Engineer: The binder covers a patch of strand, loop and helix on a bacterial BrnT family toxin, and it is a nanobody, numbered sequentially rather than by an antibody scheme.

The target is: MSAFEYDEAKSQANLEKHGISFSDAQAIWADPDALEVQARSEDEPRFLVIGMIGQKHWSAVVTYRGTITRLISVRRSRKSEVYLYES

The starting nanobody is: QVQLVESGGGLVQAGGSLRLSCTASGRTSGIKVMAWFRQAPGKEREFLATVLWSSGVTYYMDSVKGRFTISRDKGKNTVYLQMDSLKPEDTAVYYCTASETRLILQGYWGQGTQVTVSS

A model of the two together, with the target as the first chain:
């Protein structure tokens, strides 16, 4: 079980923009079929974690600080991400 | 409880090809994904490609798409990386990974195999 961290102001902004707080987005990691790939980044490595909460697919951008997962953004998954997840 | 052994590295001229192999042994029945990373001197480890173990579906980073091909042979518990049109910037230690979840960083890592591309 990973510990999570995030900026609370960014979590609130994410809720307003994308309909999910970073607290609620942690449920992505309850999906045993969650899929991780590397996301594009120019600085520290970022990863995309695709998973389901209920009937919806969500994609989270994260970085890792040791064993701690830092949430950067979360949005509804794009069609290509859903395709990859369901493969 | 999974051991990974990479092979196939070596010295190759620019424009050439190499095929890397990585064989998983031990308790391999739970493997859900295998992937390749590389690390050049002084740089962070870079993800290259992954294959979903059951379906064989693949995903590539743009930097290698079209030049590298990941594939797997489930019967041999082996993943391959075919590397074509090699460039000096592909010089790195190549690592394979295997994970019992689809979270690629939670898995096992091999010791790596050196690939050196001369100009």
């Amino acid at each position: 079980m990973s510990a999570f961290e995030y900026d609370e102001a960014k979590s609130q902004a994410n809720l307003e923009k994308h309909g999910i707080s970073f607290s609620d987005a942690q449920a992505i990691w309850a999906d045993p079929d969650a899929l991780e790939v590397q996301a594009r980044s120019e600085d520290e490595p970022r990863f995309l974690v695709i998973g389901m909460i209920g009937q919806k697919h969500w994609s989270a951008v994260v970085t890792y600080r040791g064993t701690i997962t830092r949430l950067i953004s979360v949005r509804r998954s794009r069609k290509s991400e859903v395709y990859l997840y369901e493969s | 409880q999974v051991q990974l052994v990479e092979s196939g590295g070596g010295l190759v001229q620019a424009g050439g090809s190499l095929r890397l192999s990585c064989t998983a042994s031990g308790r391999t029945s739970g493997i859900k994904v295998m992937a390749w990373f590389r690390q050049a001197p002084g740089k962070e480890r870079e993800f290259l490609a992954t294959v979903l173990w059951s379906s064989g579906v693949t995903y590539y980073m743009d930097s290698v798409k079209g030049r590298f091909t990941i594939s797997r042979d489930k019967g041999k518990n082996t993943v391959y990386l075919q590397m074509d049109s090699l460039k000096p910037e592909d010089t790195a230690v190549y690592y394979c990974t295997a994970s019992e979840t689809r979270l690629i960083l939670q898995g096992y890592w091999g010791q790596g195999t050196q690939v050196t591309v001369s100009s």

Where do they meet?

Analyst: CDR3 lies along the target strand around Glu36, CDR2 reaches Val37, Leu84 and Ser87, and framework residues meet Gln38 and Arg40. All structures and binding effects here are computed, not measured. Each step is compared with the template, the best design so far.

Engineer: The first step combines I31L in CDR1, S55G in CDR2 and L103R in CDR3.

Analyst: Predicted affinity is higher, so this becomes the template. Arg103 keeps leucine's contact with target Glu36, whose charge may suit it, but leaves Ala34. Position 31 makes no steady contact, and Gly55 gives up a faint one with Ser87. Binder Ile104 gains a hydrogen bond between its backbone and Glu36's, although the framework loses one to Gln38. No single mutation can take the credit.

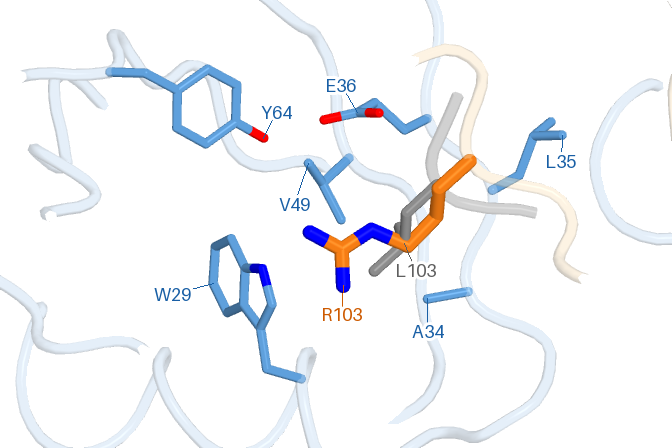
L103R near target Ala34 and Glu36, with the old side chain gray, the new one orange and target residues blue. These views use one predicted model apiece and draw its polar contacts as dashes; the discussion ignores those that don't recur across predictions.

Engineer: What about Y59F in CDR2 with I104V in CDR3?

Analyst: They are expected to hurt badly, and no reliable complex emerges. In the template, Tyr59 rests against target Val37 and Leu84 and hydrogen-bonds to the Gln38 backbone, while Ile104 lies against Glu36 and Val37. Phenylalanine lacks the hydroxyl and valine is shorter; either could matter.

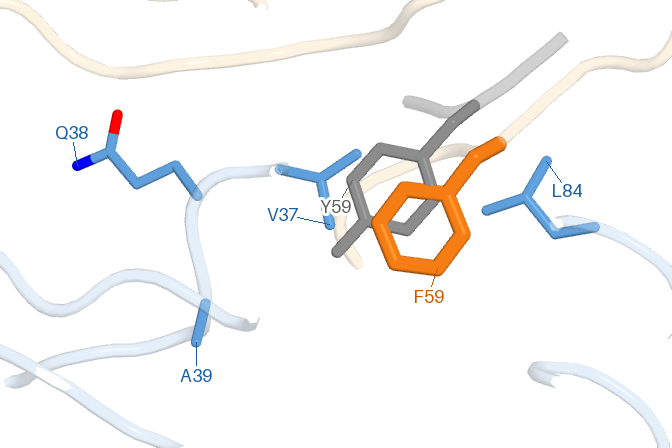
Y59F beside target Val37, Gln38 and Leu84.

Engineer: And E100N, in CDR3?

Analyst: Predicted affinity is lower. Neither side chain touches the target steadily, so the contacts don't explain it.

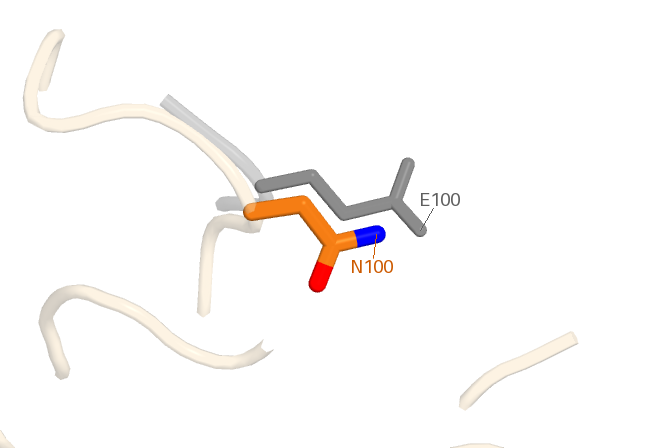
E100N, with no target residue close enough to draw.

Engineer: Next come V33I in CDR1 and S54A in CDR2.

Analyst: This pair is expected to help, and both join the template. Neither position has a steady target contact before or after, but binder Ile104 now also reaches target Gln38. The effect may be indirect, perhaps through how the loops settle.

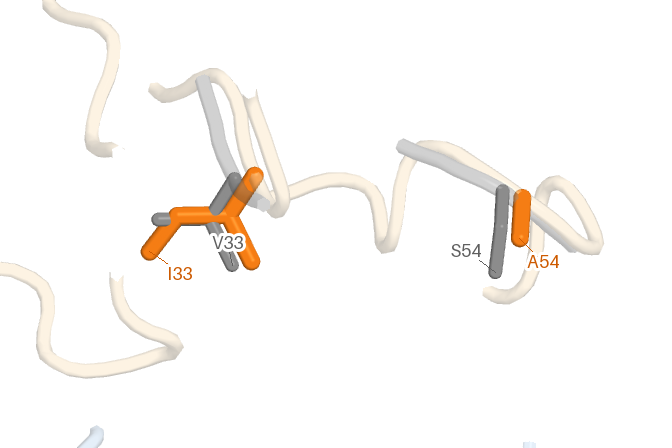
V33I and S54A, with no target residue near enough to show.

Engineer: How do T58L, Y59F and R102K fare together?

Analyst: Predicted affinity is far lower, with no dependable pose. Thr58 only grazes target Leu84, but CDR3's Arg102 hydrogen-bonds to the backbones of Asp33 and Tyr85 and lies against Leu35. Lysine keeps the charge without arginine's broad array of hydrogen-bond donors. Tyr59's hydroxyl also goes, so the cause is unresolved.

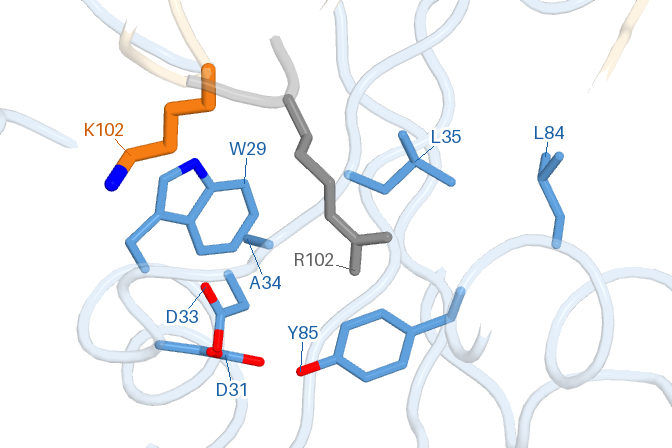
R102K laid onto the earlier design's pose, near target Asp33, Leu35 and Tyr85.

Engineer: Take L52F in CDR2, with I104D and L105F in CDR3.

Analyst: That is expected to hurt severely, and the binder cannot be placed with confidence. Leu52 normally meets target Leu84 and Ser87, and Leu105 meets Glu36, Phe47 and Tyr64. Rings may crowd those sites, while Asp104 would put a negative charge beside Glu36.

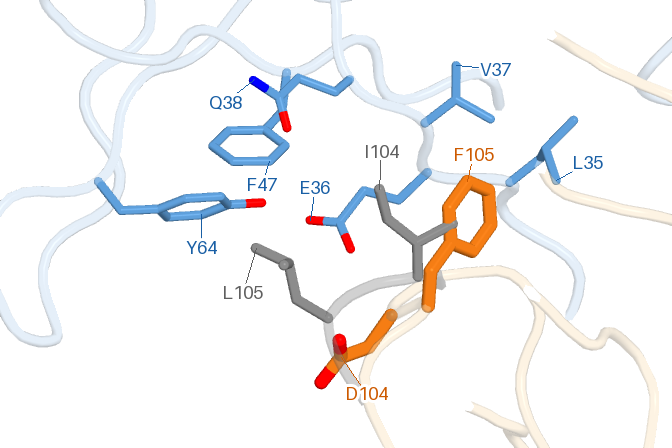
L105F and I104D laid onto the earlier design's pose, near target Glu36, Phe47 and Tyr64.

Engineer: What happens with G55S and R103L?

Analyst: Restoring these starting residues gives much lower predicted affinity. Ser55 brushes target Ser87, Leu103 regains Ala34, and the framework bond to Gln38 returns. However, binder Ile104 loses its backbone-to-backbone bond with Glu36, Leu52 leaves Leu84, and Arg102 stops resting against Tyr85. The local gains seem to come with poorer seating overall.

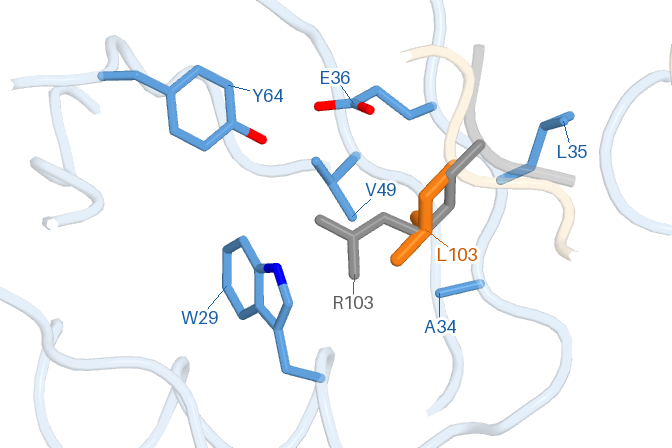
R103L beside target Ala34 and Glu36.

Engineer: Y59E with R103P?

Analyst: A large drop in affinity is predicted, without a trustworthy pose. Glutamate would bring charge to the nonpolar Val37 and Leu84 surface that Tyr59 covers. Proline removes Arg103's side-chain reach toward Glu36 and could distort CDR3.

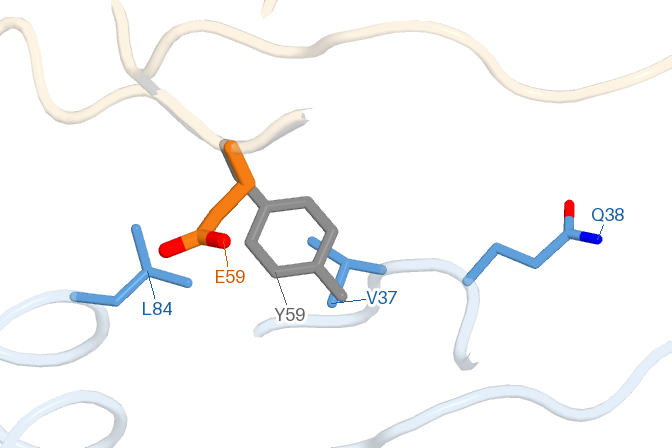
Y59E laid onto the earlier design's pose, beside target Val37, Gln38 and Leu84.

Engineer: Consider Y59K, R103S and I104T.

Analyst: These too are expected to hurt greatly, and their pose is uncertain. The binder gives up Tyr59's ring, Arg103's length and some of the nonpolar bulk that Ile104 sets against target Val37, Gln38 and Phe47. Their separate costs are unknown.

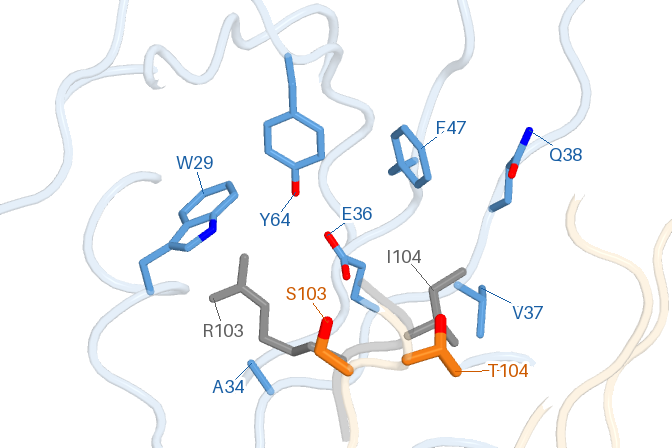
I104T and R103S laid onto the earlier design's pose, near target Glu36, Val37 and Phe47.

Engineer: What does S29D do in CDR1?

Analyst: Predicted affinity is essentially unchanged, and the template stays. Neither serine nor aspartate makes steady contact with the target, which fits that indifference.

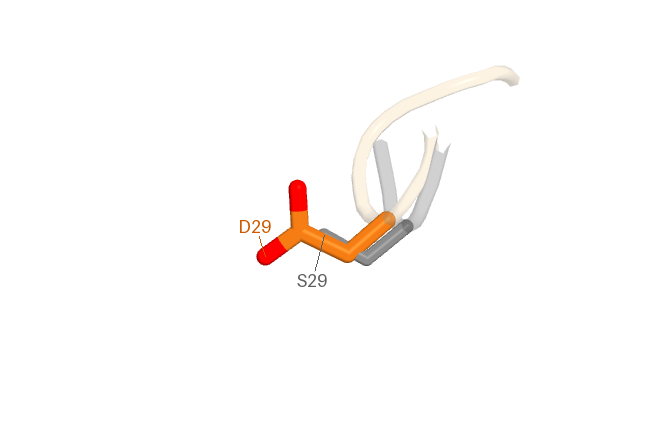
S29D, with no target residue in drawing range.

Engineer: And Y59L alone?

Analyst: Predicted affinity is far lower. Leucine still touches target Val37 and Leu84 but cannot hydrogen-bond to the Gln38 backbone. Binder Leu52 also loses Leu84 and Ser87, and Ile104 loses its backbone-to-backbone bond with Glu36. Nonpolar contact alone appears insufficient here: tyrosine's ring and hydroxyl may position both loops.

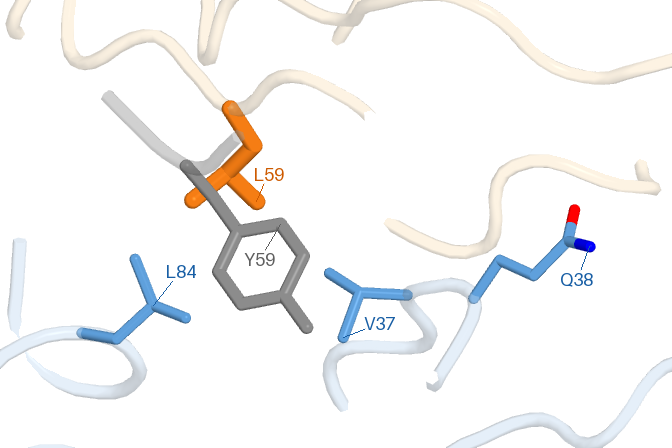
Y59L beside target Val37, Gln38 and Leu84.

Engineer: Suppose S29D accompanies G55S and R103L.

Analyst: The combination is expected to hurt considerably. Asp29 makes no steady contact, Ser55 meets target Ser87, and Leu103 adds Ala34. Binder Ile104 again loses that backbone bond to Glu36, along with its Gln38 contact. Since S29D alone is neutral, the other two mutations are the likelier cause.

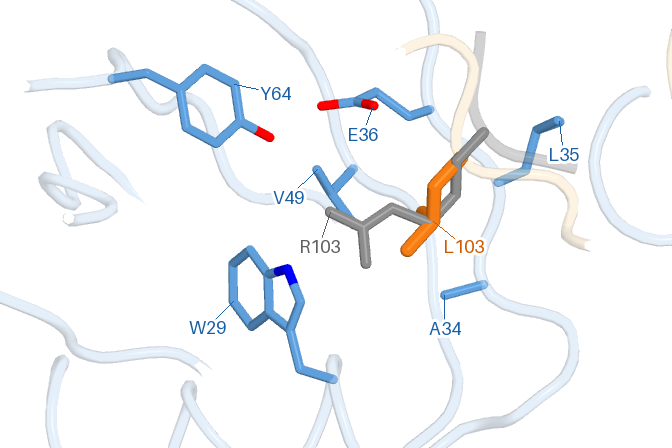
R103L near target Trp29, Ala34 and Glu36.

Engineer: What about R103Y?

Analyst: Predicted affinity is higher, and Tyr103 enters the template. Where arginine meets only target Glu36, tyrosine also reaches Trp29, Ala34 and Val49, though binder Arg102 no longer rests against Tyr85. The broad ring plausibly covers this largely nonpolar patch better, and a positive charge is apparently unnecessary.

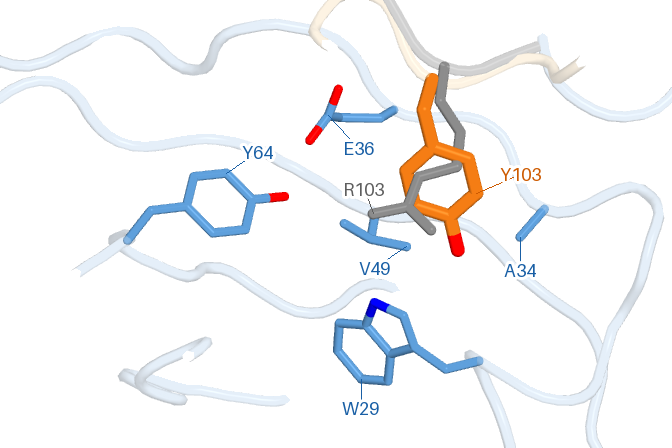
R103Y among target Trp29, Ala34, Glu36 and Val49.

Engineer: Now Y59N, R102K and I104N.

Analyst: They are expected to hurt heavily, leaving no credible pose. In this template, Arg102 bonds to the target backbone at Asp33, Tyr85 and Ser87, a network lysine would struggle to match. The two asparagines also replace side chains that cover Val37 with small polar ones, so the blame cannot be divided.

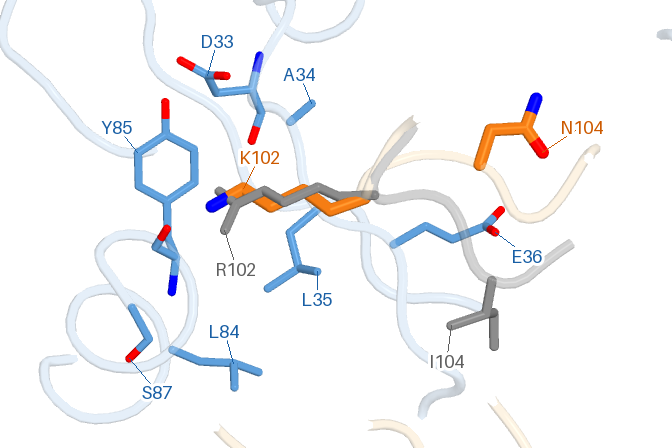
R102K and I104N laid onto the earlier design's pose, near target Asp33, Glu36 and Tyr85.

Engineer: How about S29D, L31I and Y103L?

Analyst: Predicted affinity comes out much lower. The CDR1 positions stay out of steady contact, while Leu103 keeps target Ala34 and Glu36 but misses Trp29 and Val49. Binder Leu52 loses Leu84 and Ile104 loses Gln38. A new salt bridge from binder Lys32 to target Asp33 does not make up the difference.

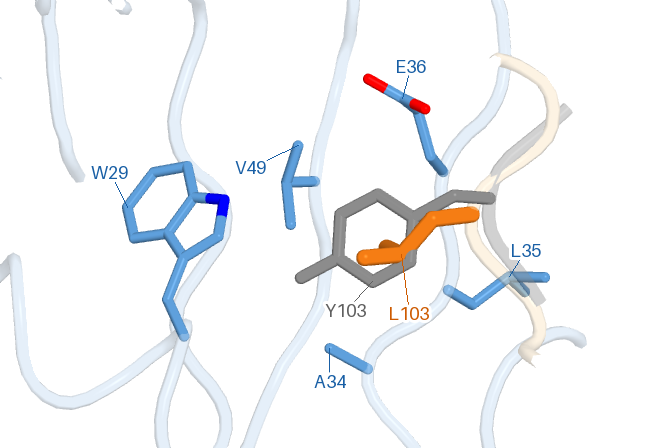
Y103L near target Trp29, Ala34 and Val49.

Engineer: And A54S with Y103L?

Analyst: Again, predicted affinity is far lower. Position 54 has no steady contact either way. The same losses and the same salt bridge appear, and binder Arg102 also loses its bond to target Ser87. Y103L is never tried alone, but as the shared mutation it is the likely cause.

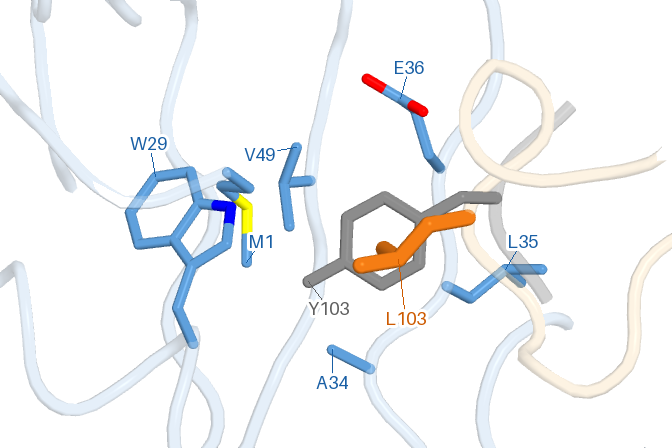
Y103L beside target Trp29, Glu36 and Val49.

Engineer: What do L52I and L105F do?

Analyst: The pair is expected to hurt substantially. Ile52 keeps target Leu84 and Ser87 and adds Leu35. Phe105, however, only skims Glu36, losing leucine's backbone hydrogen bond there and its contacts with target Phe47 and Tyr64. That points to a poorly fitting ring, although the two mutations are not separated.

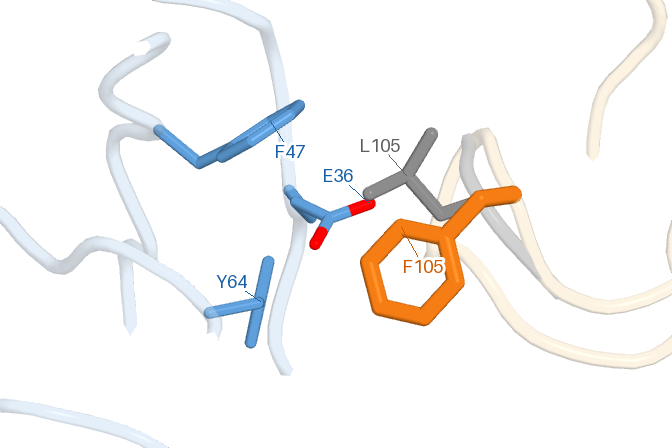
L105F near target Glu36, Phe47 and Tyr64.

Engineer: Which design comes out best?

Analyst: The template from the R103Y step, which differs from the start by I31L, V33I, S54A, S55G and L103Y. Its predicted affinity is far higher than the starting design's, and its interface is modelled with confidence.

Its sequence is: QVQLVESGGGLVQAGGSLRLSCTASGRTSGLKIMAWFRQAPGKEREFLATVLWAGGVTYYMDSVKGRFTISRDKGKNTVYLQMDSLKPEDTAVYYCTASETRYILQGYWGQGTQVTVSS

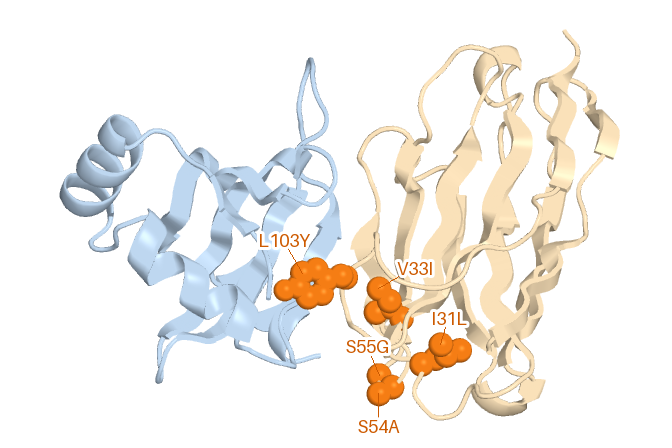
The final complex, with the target pale blue, the binder pale orange and side chains that differ from the start as orange spheres.

Engineer: So what does this target want from a binder?

Analyst: The predictions favor a CDR3 whose backbone hydrogen-bonds to target Glu36 from positions 102, 104 and 105. They favor arginine at 102 for the target's backbone oxygens, tyrosine at 103 to reach Trp29 and Val49, and aliphatic Ile104 and Leu105 against target Val37, Phe47 and Tyr64. In CDR2, Tyr59 supplies both a ring and a hydrogen bond to Gln38, while Leu52 covers Leu84 and Ser87. Framework Asp62 pairs with target Arg40, though it is never varied.

They argue against replacing Tyr59 or Glu100, and against leucine at 103. Lysine at 102, smaller or polar residues at 104 and phenylalanine at 105 also look unfavorable, but that evidence comes only from combined mutations.